# Edits to a minibinder against RlmH

The target was the 23S rRNA (pseudouridine(1915)-N(3))-methyltransferase RlmH from Solidesulfovibrio.

Target sequence: MKPIRLYVIGAAKTPFFKDAAAHYLVALRRHLPAEEIVVRDGKAADAARRKDEEGKALLARLSPRDTVIVLDEHGRGLTSRELAAKVSACIEDPGRVPCFVIGGAYGLSQAVLDRADLTLSLCPGTLPHELARVVLYEQLYRAAAILAGAPYHH

Starting binder sequence: MSEELKKQYSLEEAEDKLKNLEPAYKKILKEIDPDDEFMKEFLLKAYNRNKEFYESVVEERKKELQ

All structures and outcomes described here were predicted by a model, and none was measured experimentally.

## 1. I28M and L43F

If tested, the I28M/L43F mutant would be expected to fall far behind the starting binder, which remained the working design. Binder Ile28, in helix 2, had rested against target Cys123, Leu127 and Val135, while Leu43, in helix 3, only grazed target Leu131. The mutant could not be placed reliably, so its contacts were unknown. Both edits kept nonpolar chemistry, suggesting that shape mattered at one or both sites.

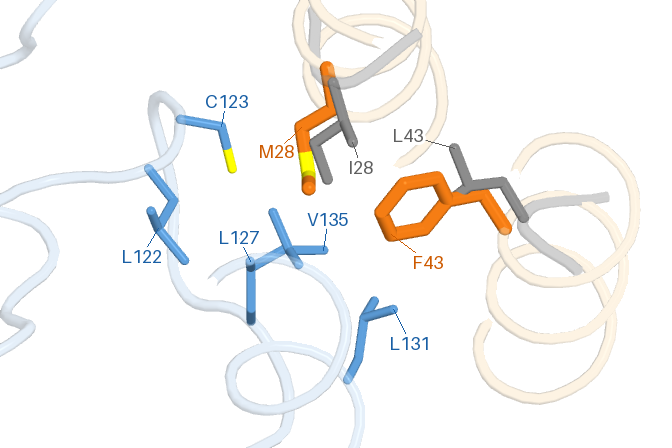
I28M and L43F overlaid on the earlier pose near target Cys123, Leu127, Leu131 and Val135, with old side chains gray, new ones orange and target residues blue. In every panel, a dashed line is a polar contact in that particular model; a bond that most other predictions lack is treated as absent in the text.

## 2. K17D and D33N

Computationally, the binder carrying K17D and D33N bound less favorably than the working design, and both edits were dropped. Binder Lys17, in helix 2, had hydrogen-bonded to target Thr126, and the loop residue Asp33 had a backbone-mediated hydrogen bond with target Glu138. No dependable pose emerged. Aspartate may have been too short to reach Thr126, or neutralizing Asp33 may have unsettled the loop.

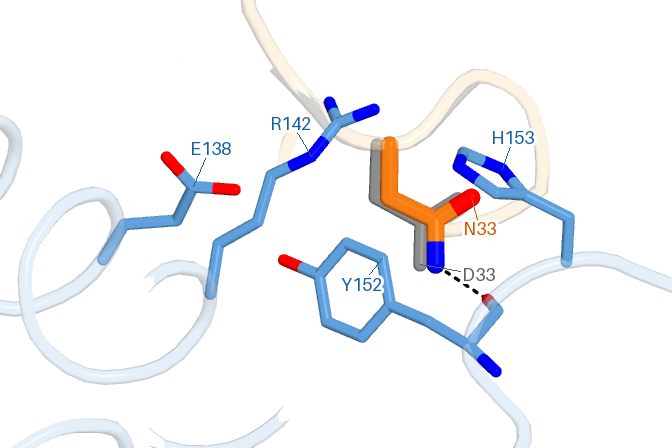
D33N with target Glu138, Arg142, Tyr152 and His153.

## 3. I28K and F42I

Judged against the working design, the I28K/F42I mutant's predicted hold was far looser, and it was discarded. Binder Phe42, in helix 3, had lain among target Phe16, Phe17, Ala20, Leu131 and Val134. The mutant's position was uncertain, but isoleucine would probably fill this hydrophobic site less fully. Lysine at 28 would also bring a charge to the nonpolar patch around target Leu127 and Val135.

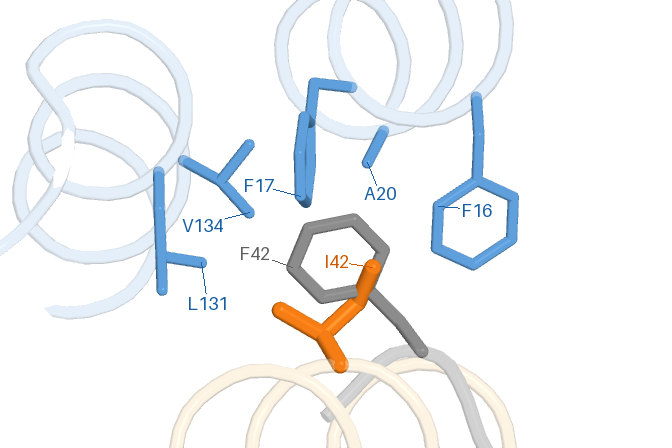
F42I with target Phe16, Phe17, Ala20, Leu131 and Val134.

## 4. K17N and F42V

With K17N and F42V included, the binder was predicted to underperform the working design, so neither was kept. The model found no convincing pose. Asparagine may not have reproduced the bond from binder Lys17 to target Thr126, and valine offered much less surface than Phe42 to the target's Phe16 and Phe17. Either could have accounted for the decline.

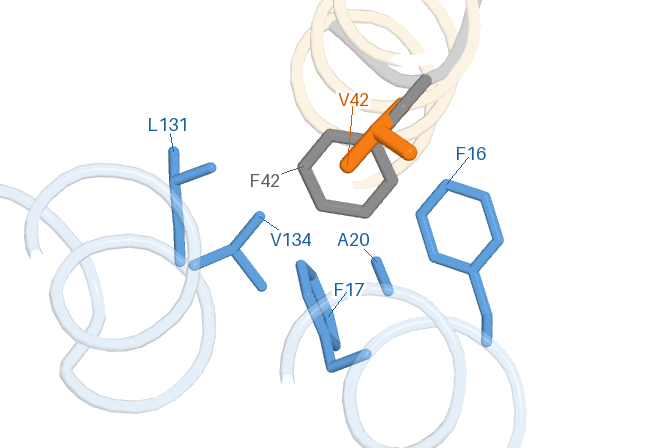
F42V superimposed on the earlier pose, with target Phe16, Phe17, Leu131 and Val134.

## 5. K17M and N50H

The K17M/N50H form gripped the target more tightly in the prediction and became the working design. Binder Met17 replaced the hydrogen bond to target Thr126 with packing against Thr126 and Pro128. In helix 3, His50 kept the contact that Asn50 had made with target Pro128 and also reached Phe17. Closer coverage of these target rings plausibly outweighed the loss of contacts from binder Met1 to Pro128 and Leu5 to Tyr106, although the two edits' contributions were not separated.

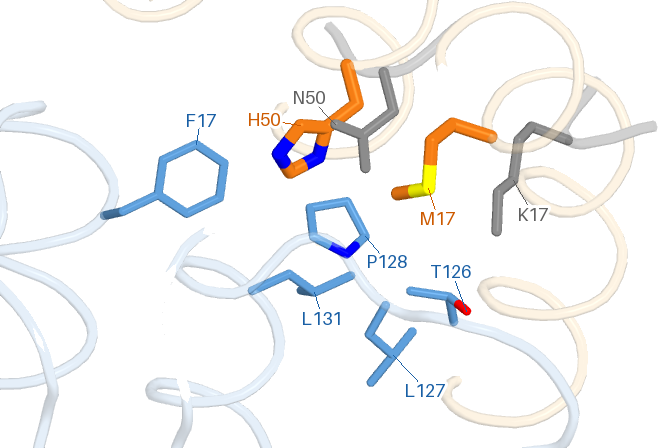
K17M and N50H with target Phe17, Thr126 and Pro128.

## 6. Y25W

In a test, Y25W would be expected to trail the working design, and tyrosine was retained. At this helix 2 position, both the binder's tyrosine and its replacement leaned on target Leu131. The contacts did not explain the decline, though the larger indole may have fitted less comfortably.

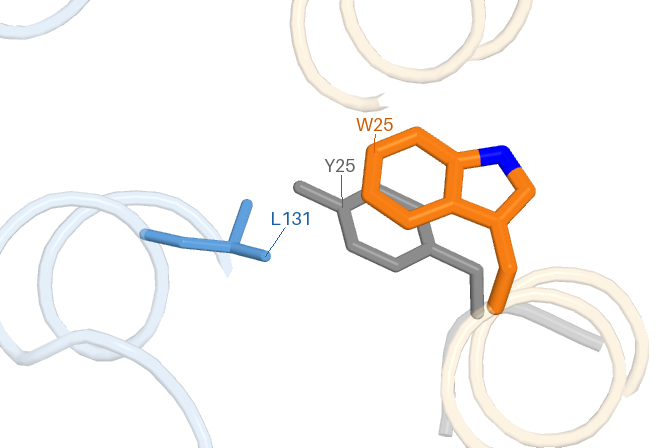
Y25W beside target Leu131.

## 7. M17R

In the calculation, the M17R binder bound comparably to the working design, which kept Met17. Arginine still lay against target Thr126 but no longer against Pro128. Elsewhere, binder Glu4 gained a salt bridge with target Arg50, binder Ala24 and His50 met target Cys123 and Leu131, respectively, and binder Asp33 left target Arg142. Position 17 thus tolerated a positive charge, and side-chain length may have mattered more than hydrophobicity.

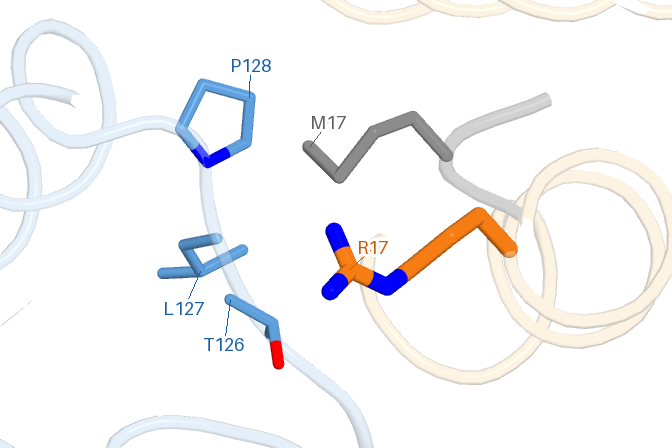
M17R with target Thr126, Leu127 and Pro128.

## 8. D36M and F42V

Relative to the working design, the D36M/F42V mutant had a much weaker modelled hold and was set aside. Binder Asp36, in the loop before helix 3, had hydrogen-bonded to target Tyr24 while sitting near the like charge of Glu138. No trustworthy pose was obtained. Methionine would remove that repulsion but presumably forfeit the bond, while valine again took away the ring of binder Phe42.

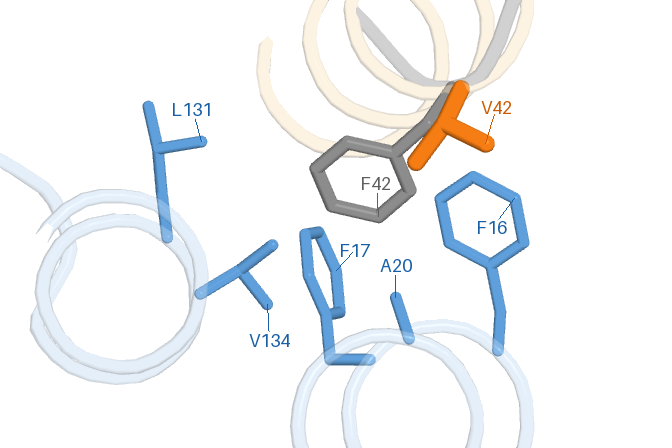
F42V mapped onto the earlier pose, with target Phe16, Phe17, Ala20, Leu131 and Val134.

## 9. L43N and K45I

As long as it carried L43N and K45I, the binder was expected to perform far below the working design, and neither edit was adopted. In helix 3, binder Lys45 had lain against target Phe16, and Leu43 had only brushed target Leu131. The mutant lacked a well-defined pose. Polar asparagine may have disturbed the binder's own packing, or branched isoleucine may have covered Phe16 less well than lysine's long chain.

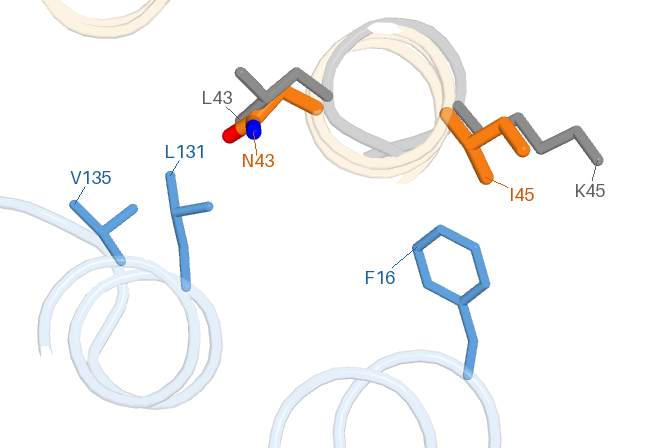
L43N and K45I laid over the earlier pose, with target Phe16, Leu131 and Val135.

## 10. E31M and L44I

The E31M/L44I form was modelled as gripping the target more tightly and took over as the working design. Binder Glu31, in helix 2, had by now only marginal contact with target Gln139. Met31 packed against target Leu122 and Gln139 and made backbone-mediated hydrogen bonds with Gln139 and Arg142, while binder Asp33 lost its packing against Arg142. Neither residue at binder position 44 touched the target consistently. A nonpolar side chain beside Leu122 offered a plausible explanation, but an indirect effect of Ile44 could not be excluded.

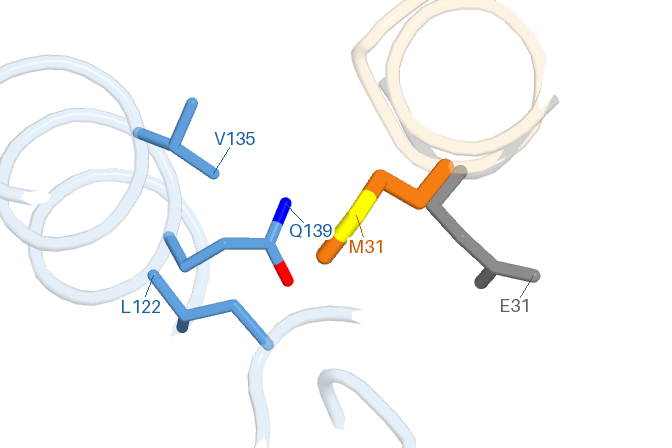
E31M with target Leu122, Val135 and Gln139.

## 11. M39D and F42I

If assayed, the M39D/F42I mutant would be expected to lag far behind the working design, and it was not pursued. Binder Met39, in helix 3, had nestled against target Tyr24, Val134, Val135 and Glu138. The new pose was unreliable, but aspartate would probably place a negative charge among nonpolar groups and near Glu138. Isoleucine would also shrink the neighboring hydrophobic contact at binder position 42.

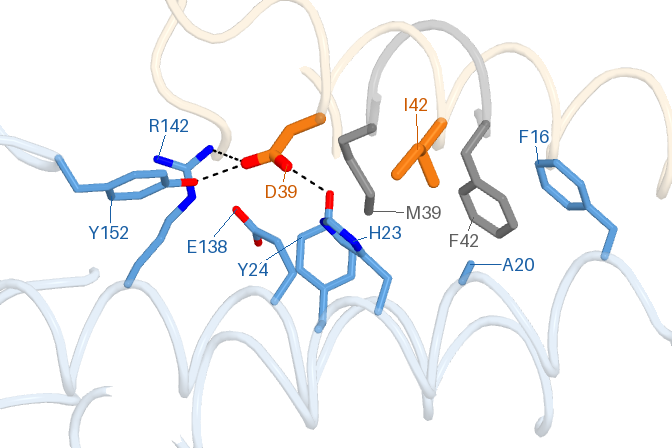
M39D and F42I with target Phe16, Ala20, Tyr24 and Glu138.

## 12. Y25V and D36W

Computationally, the binder with Y25V and D36W bound far less favorably than the working design, which stayed unchanged. It could not be docked with confidence. Valine may have fallen short of target Leu131, which binder Tyr25 had reached, and bulky tryptophan was unlikely to reproduce the hydrogen bond from binder Asp36 to target Tyr24.

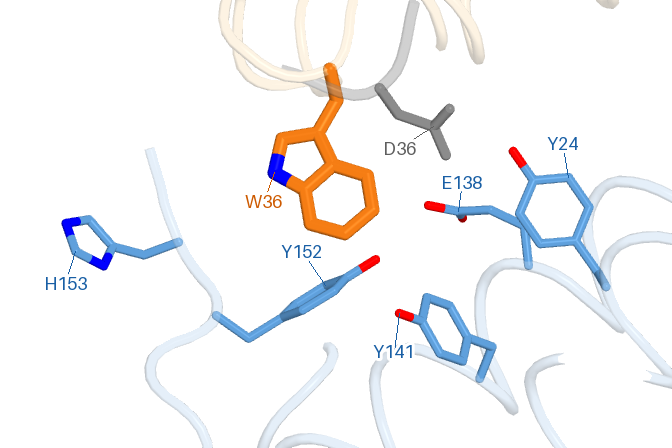
D36W overlaid on the earlier pose, with target Tyr24, Glu138, Tyr141 and Tyr152.

## 13. E41N

Compared with the working design, the E41N mutant's predicted hold was neither firmer nor looser, and Glu41 stayed. This helix 3 position of the binder made no persistent target contact with either side chain, which probably explained why removing its charge mattered little.

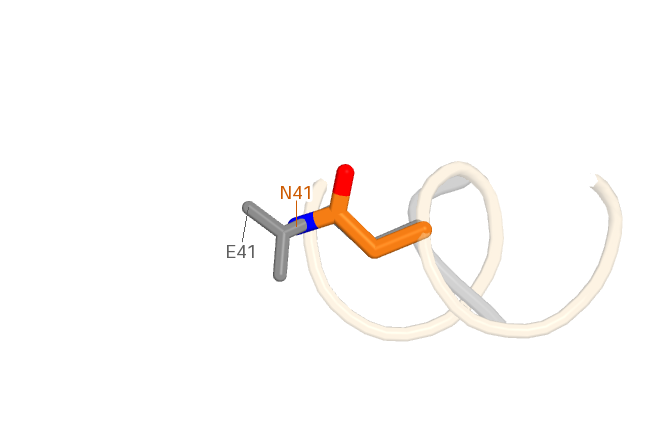
E41N, with no target residue near enough to be drawn.

## 14. L5D and Q8A

With L5D and Q8A in place, the binder was predicted to outbind the working design, and both edits were carried forward. In helix 1, binder Leu5 had no lasting target contact, whereas Asp5 formed a salt bridge with target Lys13, albeit near the like charge of Glu130. Binder Gln8 had touched target Tyr106. Ala8 packed against both Ala105 and Tyr106, with a backbone-mediated hydrogen bond to the latter.

Binder Met1 also gained packing against target Phe17 and a backbone-mediated bond with Glu130, while binder Phe42 lost touch with target Leu131. Together, a complementary charge and a smaller side chain may have seated helix 1 more closely.

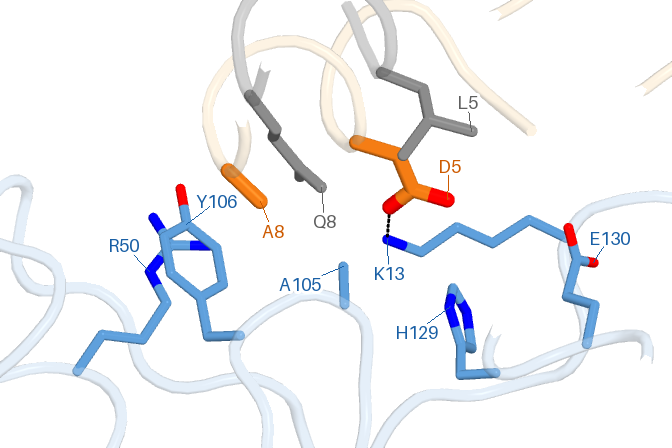
L5D and Q8A with target Lys13, Ala105, Tyr106 and Glu130.

## 15. R49F

The R49F form gripped the target about as tightly as the working design in the model and was not adopted. Binder Arg49, in helix 3, had lain against target Phe16, and phenylalanine extended this contact to Thr14 and Phe17. Elsewhere, binder Met1 shifted from target Phe17 to His129 and Glu130, Phe42 regained target Leu131, Ala46 lost target Phe16, and Asp5 moved away from target Glu130. These gains and losses may have offset one another.

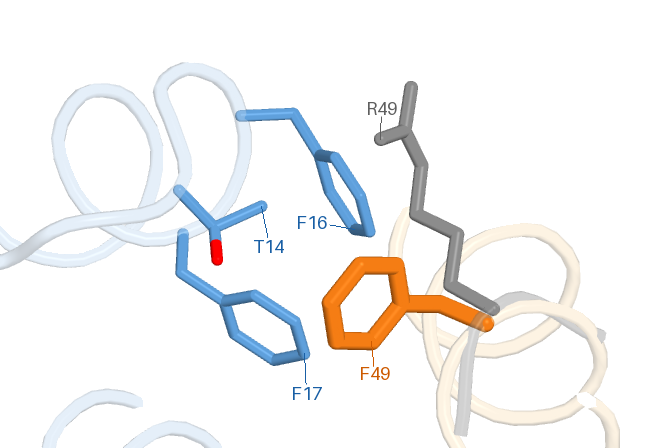
R49F with target Thr14, Phe16 and Phe17.

## 16. A46G

If tested, A46G would be expected to come out ahead, and this mutant became the working design. Binder Ala46, in helix 3, had packed against target Phe16 and Phe17, which glycine scarcely contacted. Binder Phe42 recovered target Leu131, while binder Met31 and Ile32 lost packing against target Gln139 and Glu138, respectively. These changes did not clearly explain the gain, especially as glycine usually destabilizes helices. Removing the methyl group may have eased a tight fit against the target's rings.

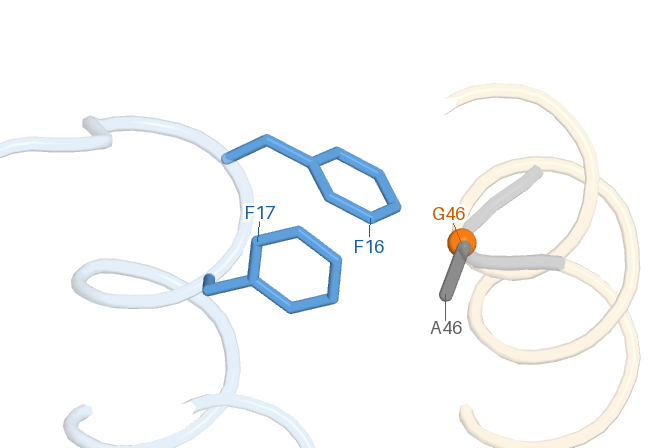
A46G beside target Phe16 and Phe17.

## 17. A8W and D36L

By computation, the binder carrying A8W and D36L bound far less favorably than the working design, and both edits were rejected. No credible pose was found. Tryptophan may have crowded target Ala105 and Tyr106, where binder Ala8 had fitted, and leucine could not supply the side-chain hydrogen bonding of binder Asp36 to target Tyr24.

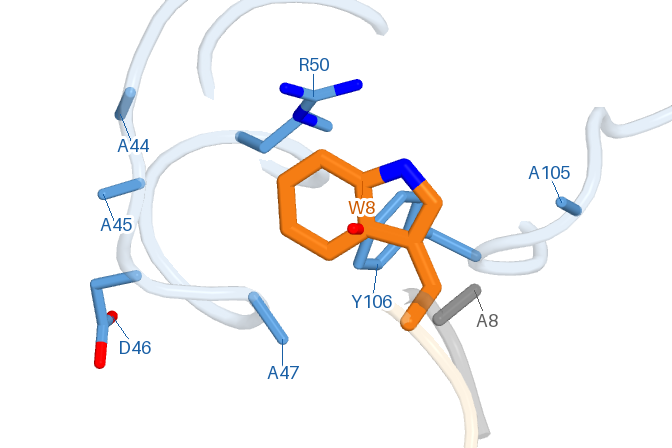
A8W superimposed on the earlier pose, with target Arg50, Ala105 and Tyr106.

## Final design

The best design overall was mutant 16, which carried L5D, Q8A, K17M, E31M, L44I, A46G and N50H. It was predicted to bind far better than the starting binder, with a confidently modelled interface.

Final binder sequence: MSEEDKKAYSLEEAEDMLKNLEPAYKKILKMIDPDDEFMKEFLIKGYNRHKEFYESVVEERKKELQ

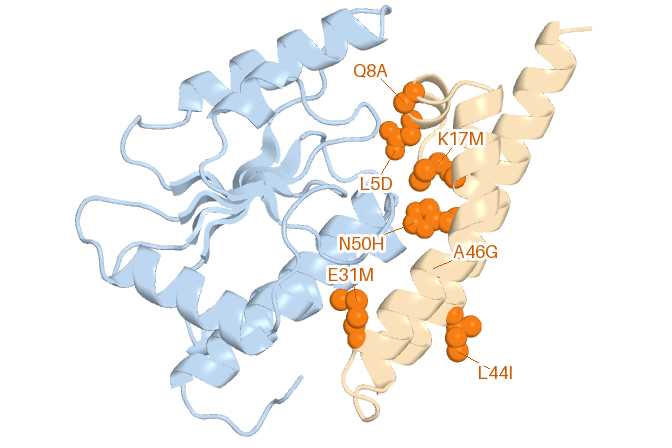
The whole final complex, with the target pale blue, the binder pale orange and side chains that differ from the start shown as orange spheres.

## What the predictions favored

The predictions favored a hydrophobic center, with binder Phe42 among target Phe16, Phe17, Leu131 and Val134, Phe38 and Met39 against target Tyr24, and Ile28 against target Leu127, Leu131 and Val135. Binder Tyr25 beside target Leu131 was preferred to tryptophan, and glycine at 46 was preferred to alanine beside the target's phenylalanines.

Around this center, the favored designs had a long side chain at binder position 17 by target Thr126, His50 against target Phe17 and Pro128, Met31 near target Arg142, and a small residue at 8 against target Ala105 and Tyr106. Acidic binder residues paired with polar target partners: Glu4 with Arg50, Asp5 with Lys13, and Asp36 with Tyr24 despite the nearby Glu138.

The predictions disfavored mutants with smaller residues at binder position 42, charges at 28 or 39, nonpolar replacements for Asp36, substitutions at Leu43, short polar residues at 17 or tryptophan at 8. Each of these came with a second edit, so its individual cost remained an inference.